Biochemist: The target is an archaeal DUF59 domain-containing protein, and the binder is a 79-residue minibinder.

Target: MSARQRALQQRLAKRLRAWQDPHGGAPFVERVEQIDLGEEGQCRLTVRPSRPHCPCCLYDLEALRDALLSIRGVQSVELRVTGVPEPALWERALNPTA

Starting design: NPLRNFTRRQRRERRNALAFVEAFLAERLGPRRARRLVRLLEPLLRDPRVLEEAVRDFDPFLGRRDPRAQRRFRAAAAA

Predicted structure:
Amino acid sequence: MSARQRALQQRLAKRLRAWQDPHGGAPFVERVEQIDLGEEGQCRLTVRPSRPHCPCCLYDLEALRDALLSIRGVQSVELRVTGVPEPALWERALNPTA
Amino acid sequence: NPLRNFTRRQRRERRNALAFVEAFLAERLGPRRARRLVRLLEPLLRDPRVLEEAVRDFDPFLGRRDPRAQRRFRAAAAA
Repeated sequence: MSARQRALQQRLAKRLRAWQDPHGGAPFVERVEQIDLGEEGQCRLTVRPSRPHCPCCLYDLEALRDALLSIRGVQSVELRVTGVPEPALWERALNPTA
Repeated sequence: NPLRNFTRRQRRERRNALAFVEAFLAERLGPRRARRLVRLLEPLLRDPRVLEEAVRDFDPFLGRRDPRAQRRFRAAAAA
């Protein structure tokens, strides 16, 4: 992993640790299952929503995607979703180019 | 008909809830993104049990963020 990717990973991790879960409880970062970084700043984040059928989680992840896109060095953000009945529908809703 | 397992009351509840969610999201994300999210949320809510769970979870979320919105949501869901 390059120095640039390492710095980007640190900025992403800092933002994720500060992100508050929409339903309270454990920190949101504990529901982040994987972070994948491309060499050009492509970010793929794999997350498990705290409520698998709730519009609030859909809204929260959309807001998170925007926040991550604002981080210096991030070129794109793709959200992958686990722990829900129809992950593909969540991903279609959250990833407008997918 | 993708909603054939819904009662008439449940179809009304779904319509009202989706309209409310779109207004709520538009206020925070703008109308284009709100419409995009609601359009993709619609297939997620084609099961009456999923709709019921979503309404049950969305209510306390609103209460924490905007109690007036929570009251309006309850009124819309009851209509």

How does the binder sit?

Structural biologist: All structures and binding effects here are computed, not measured. From the binder's first helix, L25, R28 and L29 gather around target Y59. The second helix lays L37, L40 and L41 across a patch that includes target P55, L58 and A93, while its R33 and R36 form salt bridges with target E62. On the third, F58 and F61 cover the area around target C56, D57 pairs with target R51, and R64 hydrogen-bonds to the backbone of target P22.

Biochemist: What does F58->L do to the binder?

Structural biologist: Predicted binding is weaker. The phenylalanine rests on target P55 and C56, and with leucine the binder cannot be placed reliably. A broad ring probably covers that surface better.

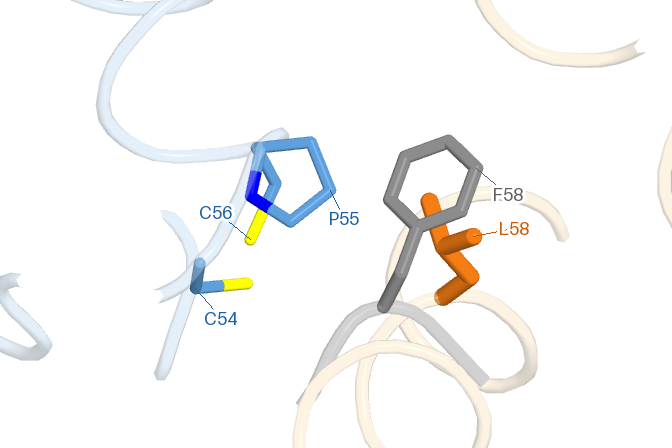
F58->L beside target C54, P55 and C56, with the old side chain gray, the new one orange and target residues blue. Here and below, any dashes link polar atoms that lie close in one sampled model; only those that persist from model to model count as bonds in the text.

Biochemist: And R36->W/L40->M?

Structural biologist: Computed binding goes down. Binder R36 links target E62 to the A93 backbone, and L40 touches target R92 and A93. No dependable arrangement emerges for the variant. Losing the salt bridge may matter, but the two changes aren't separated.

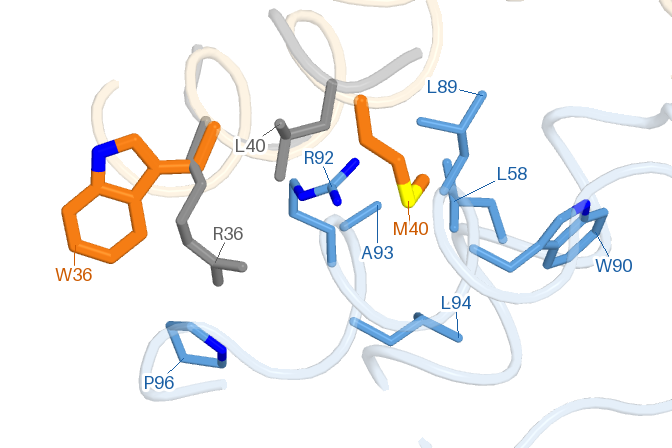
R36->W/L40->M laid onto the earlier design's pose, with target L58, L89, W90, R92, A93, L94 and P96.

Biochemist: What about F61->W?

Structural biologist: It is predicted to be advantageous, and this design becomes the current lead. Tryptophan meets the same target residues, P22, C56 and Y59, and its larger ring may fill the space between them more fully. The gain comes even though binder F58 loses touch with target C56, and binder R64 with target H23.

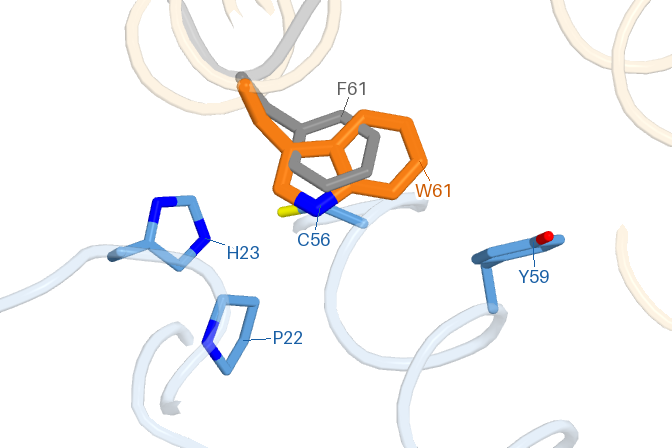
F61->W among target P22, H23, C56 and Y59.

Biochemist: With W61 kept, how does L41->V fare?

Structural biologist: That design is inferior by the score. Leucine reaches target P55 and L58, whereas valine reaches only P55. The position seems to need length as well as nonpolar character.

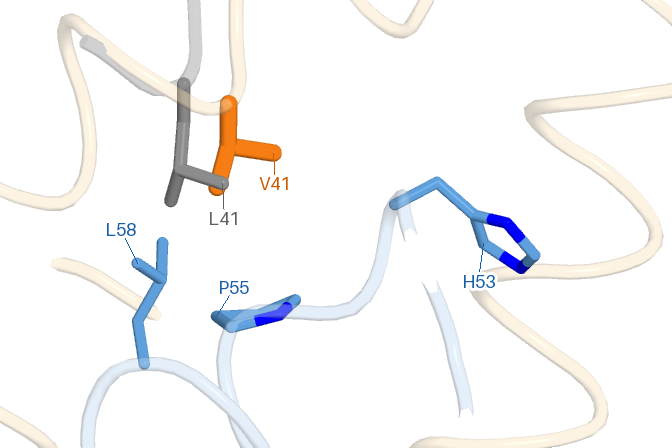
L41->V with target H53, P55 and L58.

Biochemist: And R46->Q, in a binder loop?

Structural biologist: Computed binding is about the same, so the current lead stays. Neither side chain holds a lasting contact with the target, which probably explains the indifference.

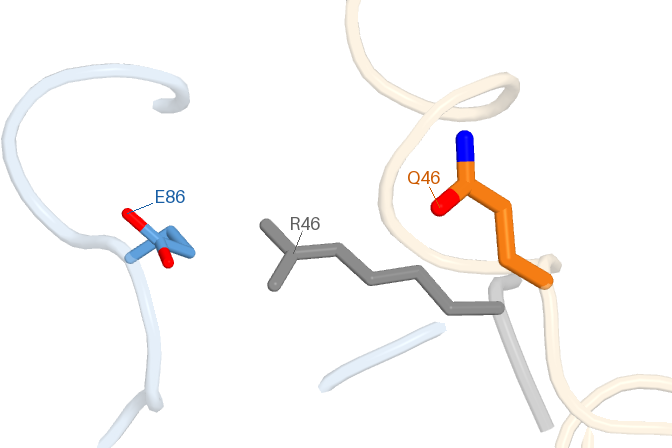
R46->Q with target E86.

Biochemist: What happens with L25->K/V50->A?

Structural biologist: Predicted binding is far weaker. Binder L25 lies against target Y59, and V50 against target H53. One change puts charge into a packing contact and the other shortens a side chain. With the variant's placement uncertain, either could be responsible.

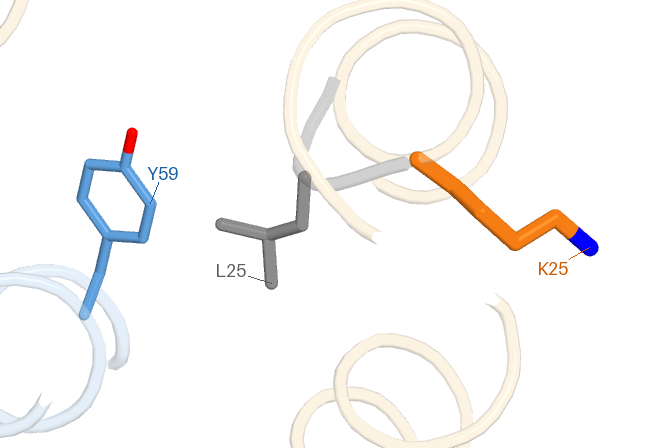
The L25->K change of this pair, with target Y59.

Biochemist: And L37->P?

Structural biologist: It is predicted to be severely damaging. In the current lead, leucine sits against target L58 and A93, and the variant has no convincing bound arrangement. Proline lacks the backbone hydrogen that a helix uses for bonding, so it may distort the second helix besides removing that packing.

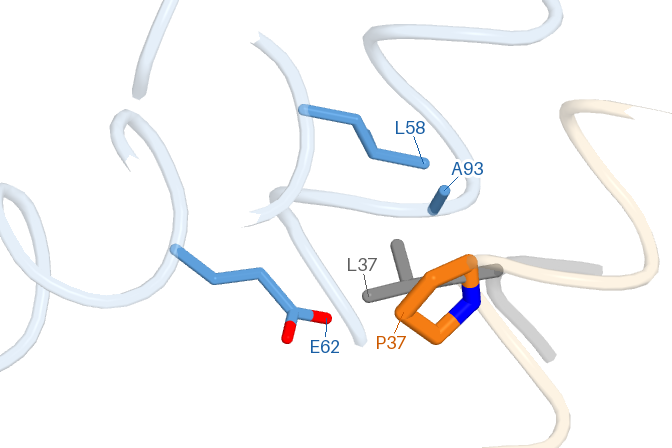
L37->P with target L58, E62 and A93.

Biochemist: What about L25->K alone?

Structural biologist: Computed binding goes down sharply, again without a reliable placement. The lysine is therefore enough for a large loss, while the effect of V50->A remains unknown. Target Y59 appears to need a nonpolar partner here, since shielding a charge from water is costly.

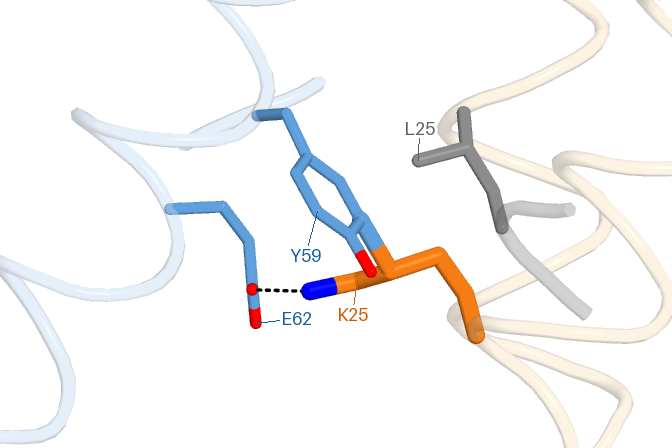
L25->K with target Y59 and E62.

Biochemist: How does L37->F/E53->D compare?

Structural biologist: Its predicted binding is weaker than the current lead's. Phenylalanine keeps leucine's contacts with target L58 and A93 and adds E62, but binder L29 loses its own contact with E62, so the ring may be crowding a neighbor. Binder position 53 only grazes target H53 with either acid. Neither change can be blamed on its own.

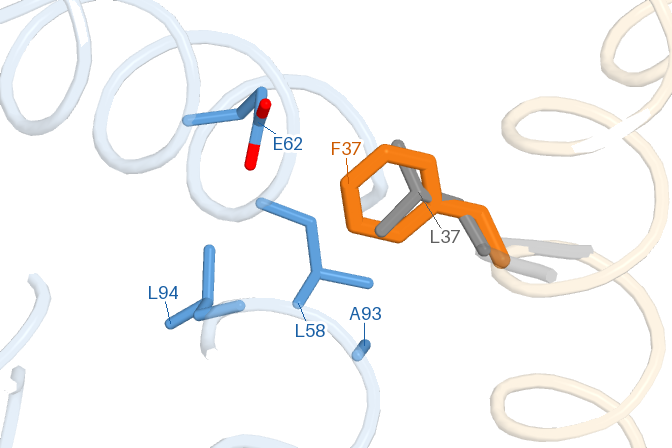
The L37->F change of this pair, with target L58, E62, A93 and L94.

Biochemist: How does R28->V do, on the binder's first helix?

Structural biologist: It is computed to be highly unfavorable. Arginine lies against target Y59, a reminder that its long side chain can pack as well as carry charge. Valine may be too short, and it suits helices less, though the variant's contacts can't be established.

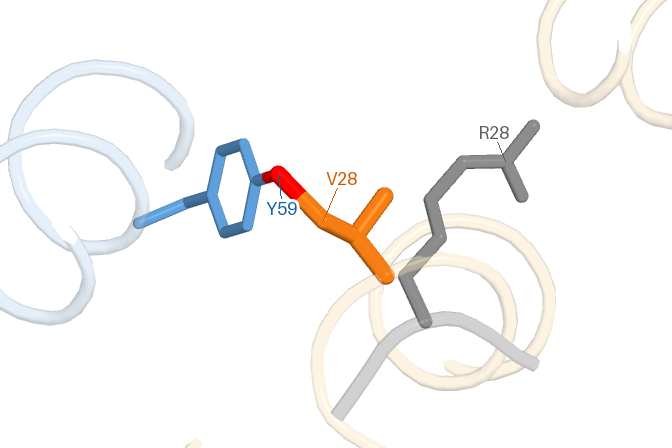
R28->V with target Y59.

Biochemist: And L40->V, on the second helix?

Structural biologist: Predicted binding is far stronger, making this design the current lead. Leucine touches target L89 and A93, while valine keeps L89 and trades A93 for L58 and W90. The compact, branched side chain may let the helix settle more snugly against these large nonpolar residues.

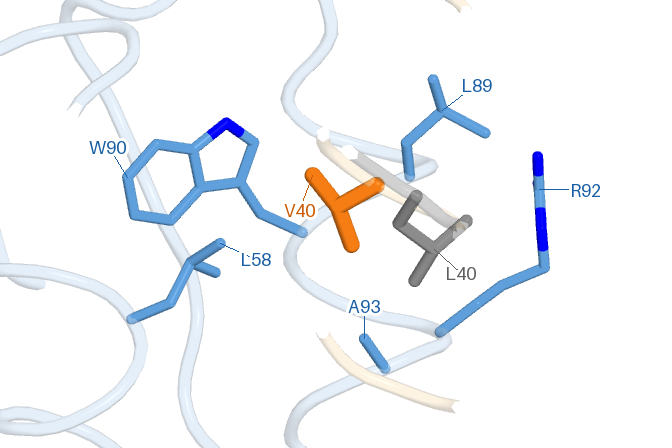
L40->V with target L58, L89, W90, R92 and A93.

Biochemist: With V40 and W61 in place, what does E13->V do?

Structural biologist: It is predicted to be tolerated, with no real difference, and isn't carried forward. This spot on the first helix has no persistent contact with the target as either glutamate or valine.

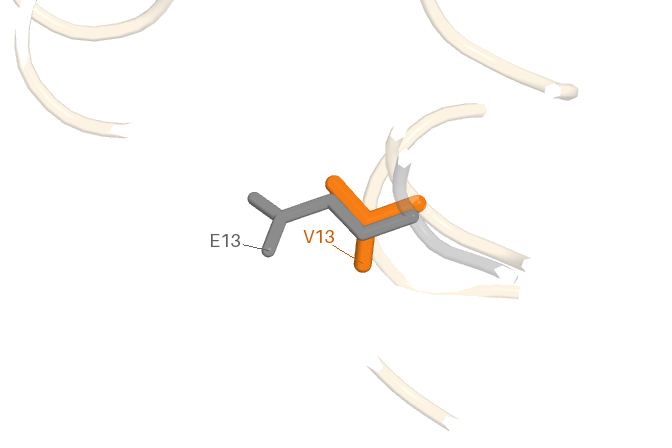
E13->V, with no target residue near enough to be drawn.

Biochemist: What about R36->M?

Structural biologist: Computed binding goes down steeply. Arginine forms a salt bridge with target E62, hydrogen-bonds to the A93 backbone, and leans on A93 and P96. Methionine touches target R92 and A93 but makes neither polar link. Elsewhere, binder R33 loses its salt bridge with target D66, and binder L29 and P43 part from target Y59 and L89, respectively. New contacts from binder F24, L37 and D57 evidently don't compensate. The arginine probably helps hold the whole helix in position.

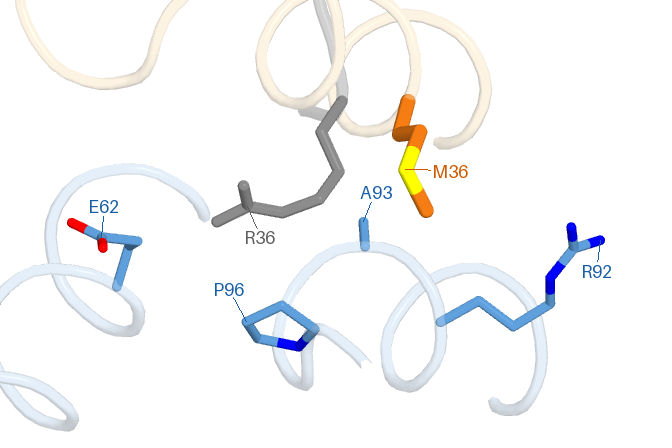
R36->M with target E62, R92, A93 and P96.

Biochemist: And F58->V/W61->Q?

Structural biologist: That design is far inferior by the score. In the current lead, F58 covers target C54 and P55, and W61 covers target P22, C56 and Y59. Replacing both rings with a small side chain and a polar one probably strips away much of the third helix's packing. The variant's position is unclear, as is each change's share of the loss.

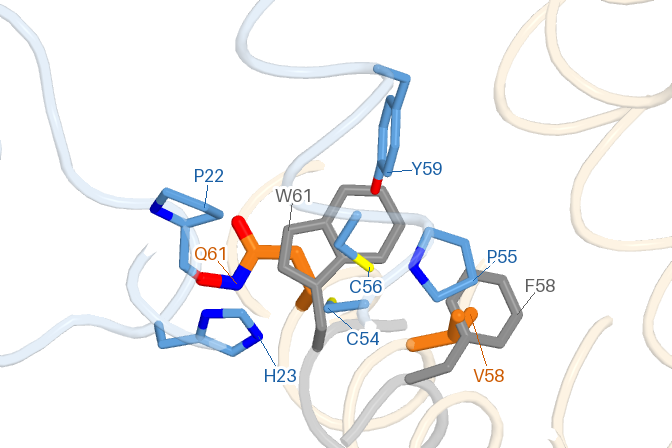
F58->V/W61->Q with target P22, H23, C54, P55, C56 and Y59.

Biochemist: What happens with R4->A/P43->H?

Structural biologist: Computed binding goes up, and both changes enter the current lead. Binder position 4 has no stable target contact before or after. At 43, proline touches only target L89, whereas histidine also rests against target E86 and hydrogen-bonds to it, although binder V40 loses target W90. The histidine is the likelier contributor, and removing a proline may help the helix, but no design separates the pair.

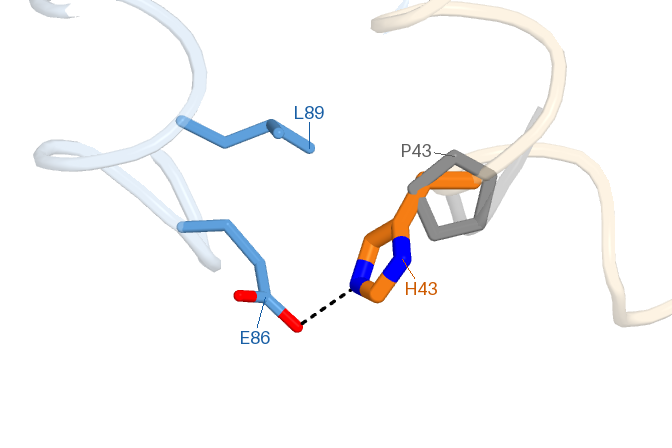
The P43->H change of this pair, with target E86 and L89.

Biochemist: And R64->I?

Structural biologist: It is predicted to be very damaging. Arginine donates a hydrogen bond to the backbone of target P22, which an isoleucine side chain cannot do. That bond may pin the third helix to the target's loop, though the variant yields no trustworthy complex to inspect.

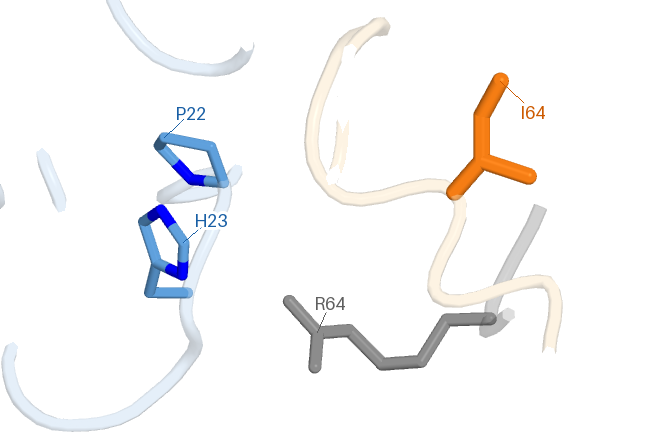
R64->I laid onto the earlier design's pose, with target P22 and H23.

Biochemist: Which design is best overall?

Structural biologist: The one carrying R4->A/L40->V/P43->H/F61->W. Its predicted binding is far stronger than the starting design's, and its interface is modelled with confidence.

Final design: NPLANFTRRQRRERRNALAFVEAFLAERLGPRRARRLVRVLEHLLRDPRVLEEAVRDFDPWLGRRDPRAQRRFRAAAAA

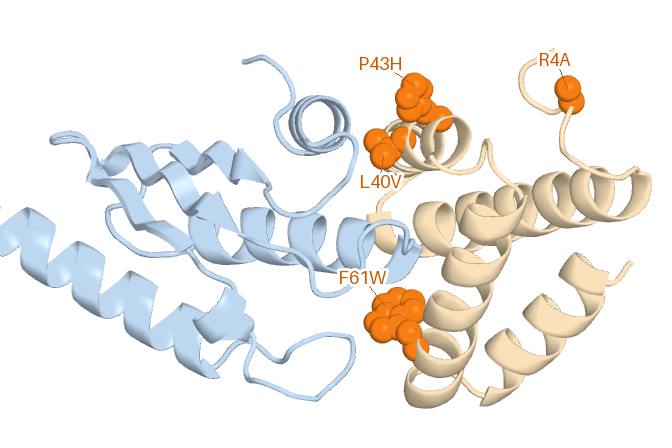
The whole final complex, with the target pale blue, the binder pale orange and the side chains that differ from the start as orange spheres.

Biochemist: So what does this target want from a binder?

Structural biologist: The predictions favor a closely fitted nonpolar center with polar anchors around it. On the binder, that means L25 and the long R28 against target Y59, phenylalanine at 58 over target P55, and tryptophan at 61 among target P22, C56 and Y59. Around target L58, size is specific to each position, with leucine favored at binder 37 and 41 but the smaller valine at 40. At the edges, the predictions favor binder R36 for target E62 and the A93 backbone, binder R64 for the target P22 backbone, and probably binder H43 for target E86.

They argue against a charge at binder 25, a proline at 37, shorter side chains at 28, 41 or 58, and nonpolar replacements for either anchoring arginine. Binder positions 13 and 46, which don't engage the target, appear to offer little either way.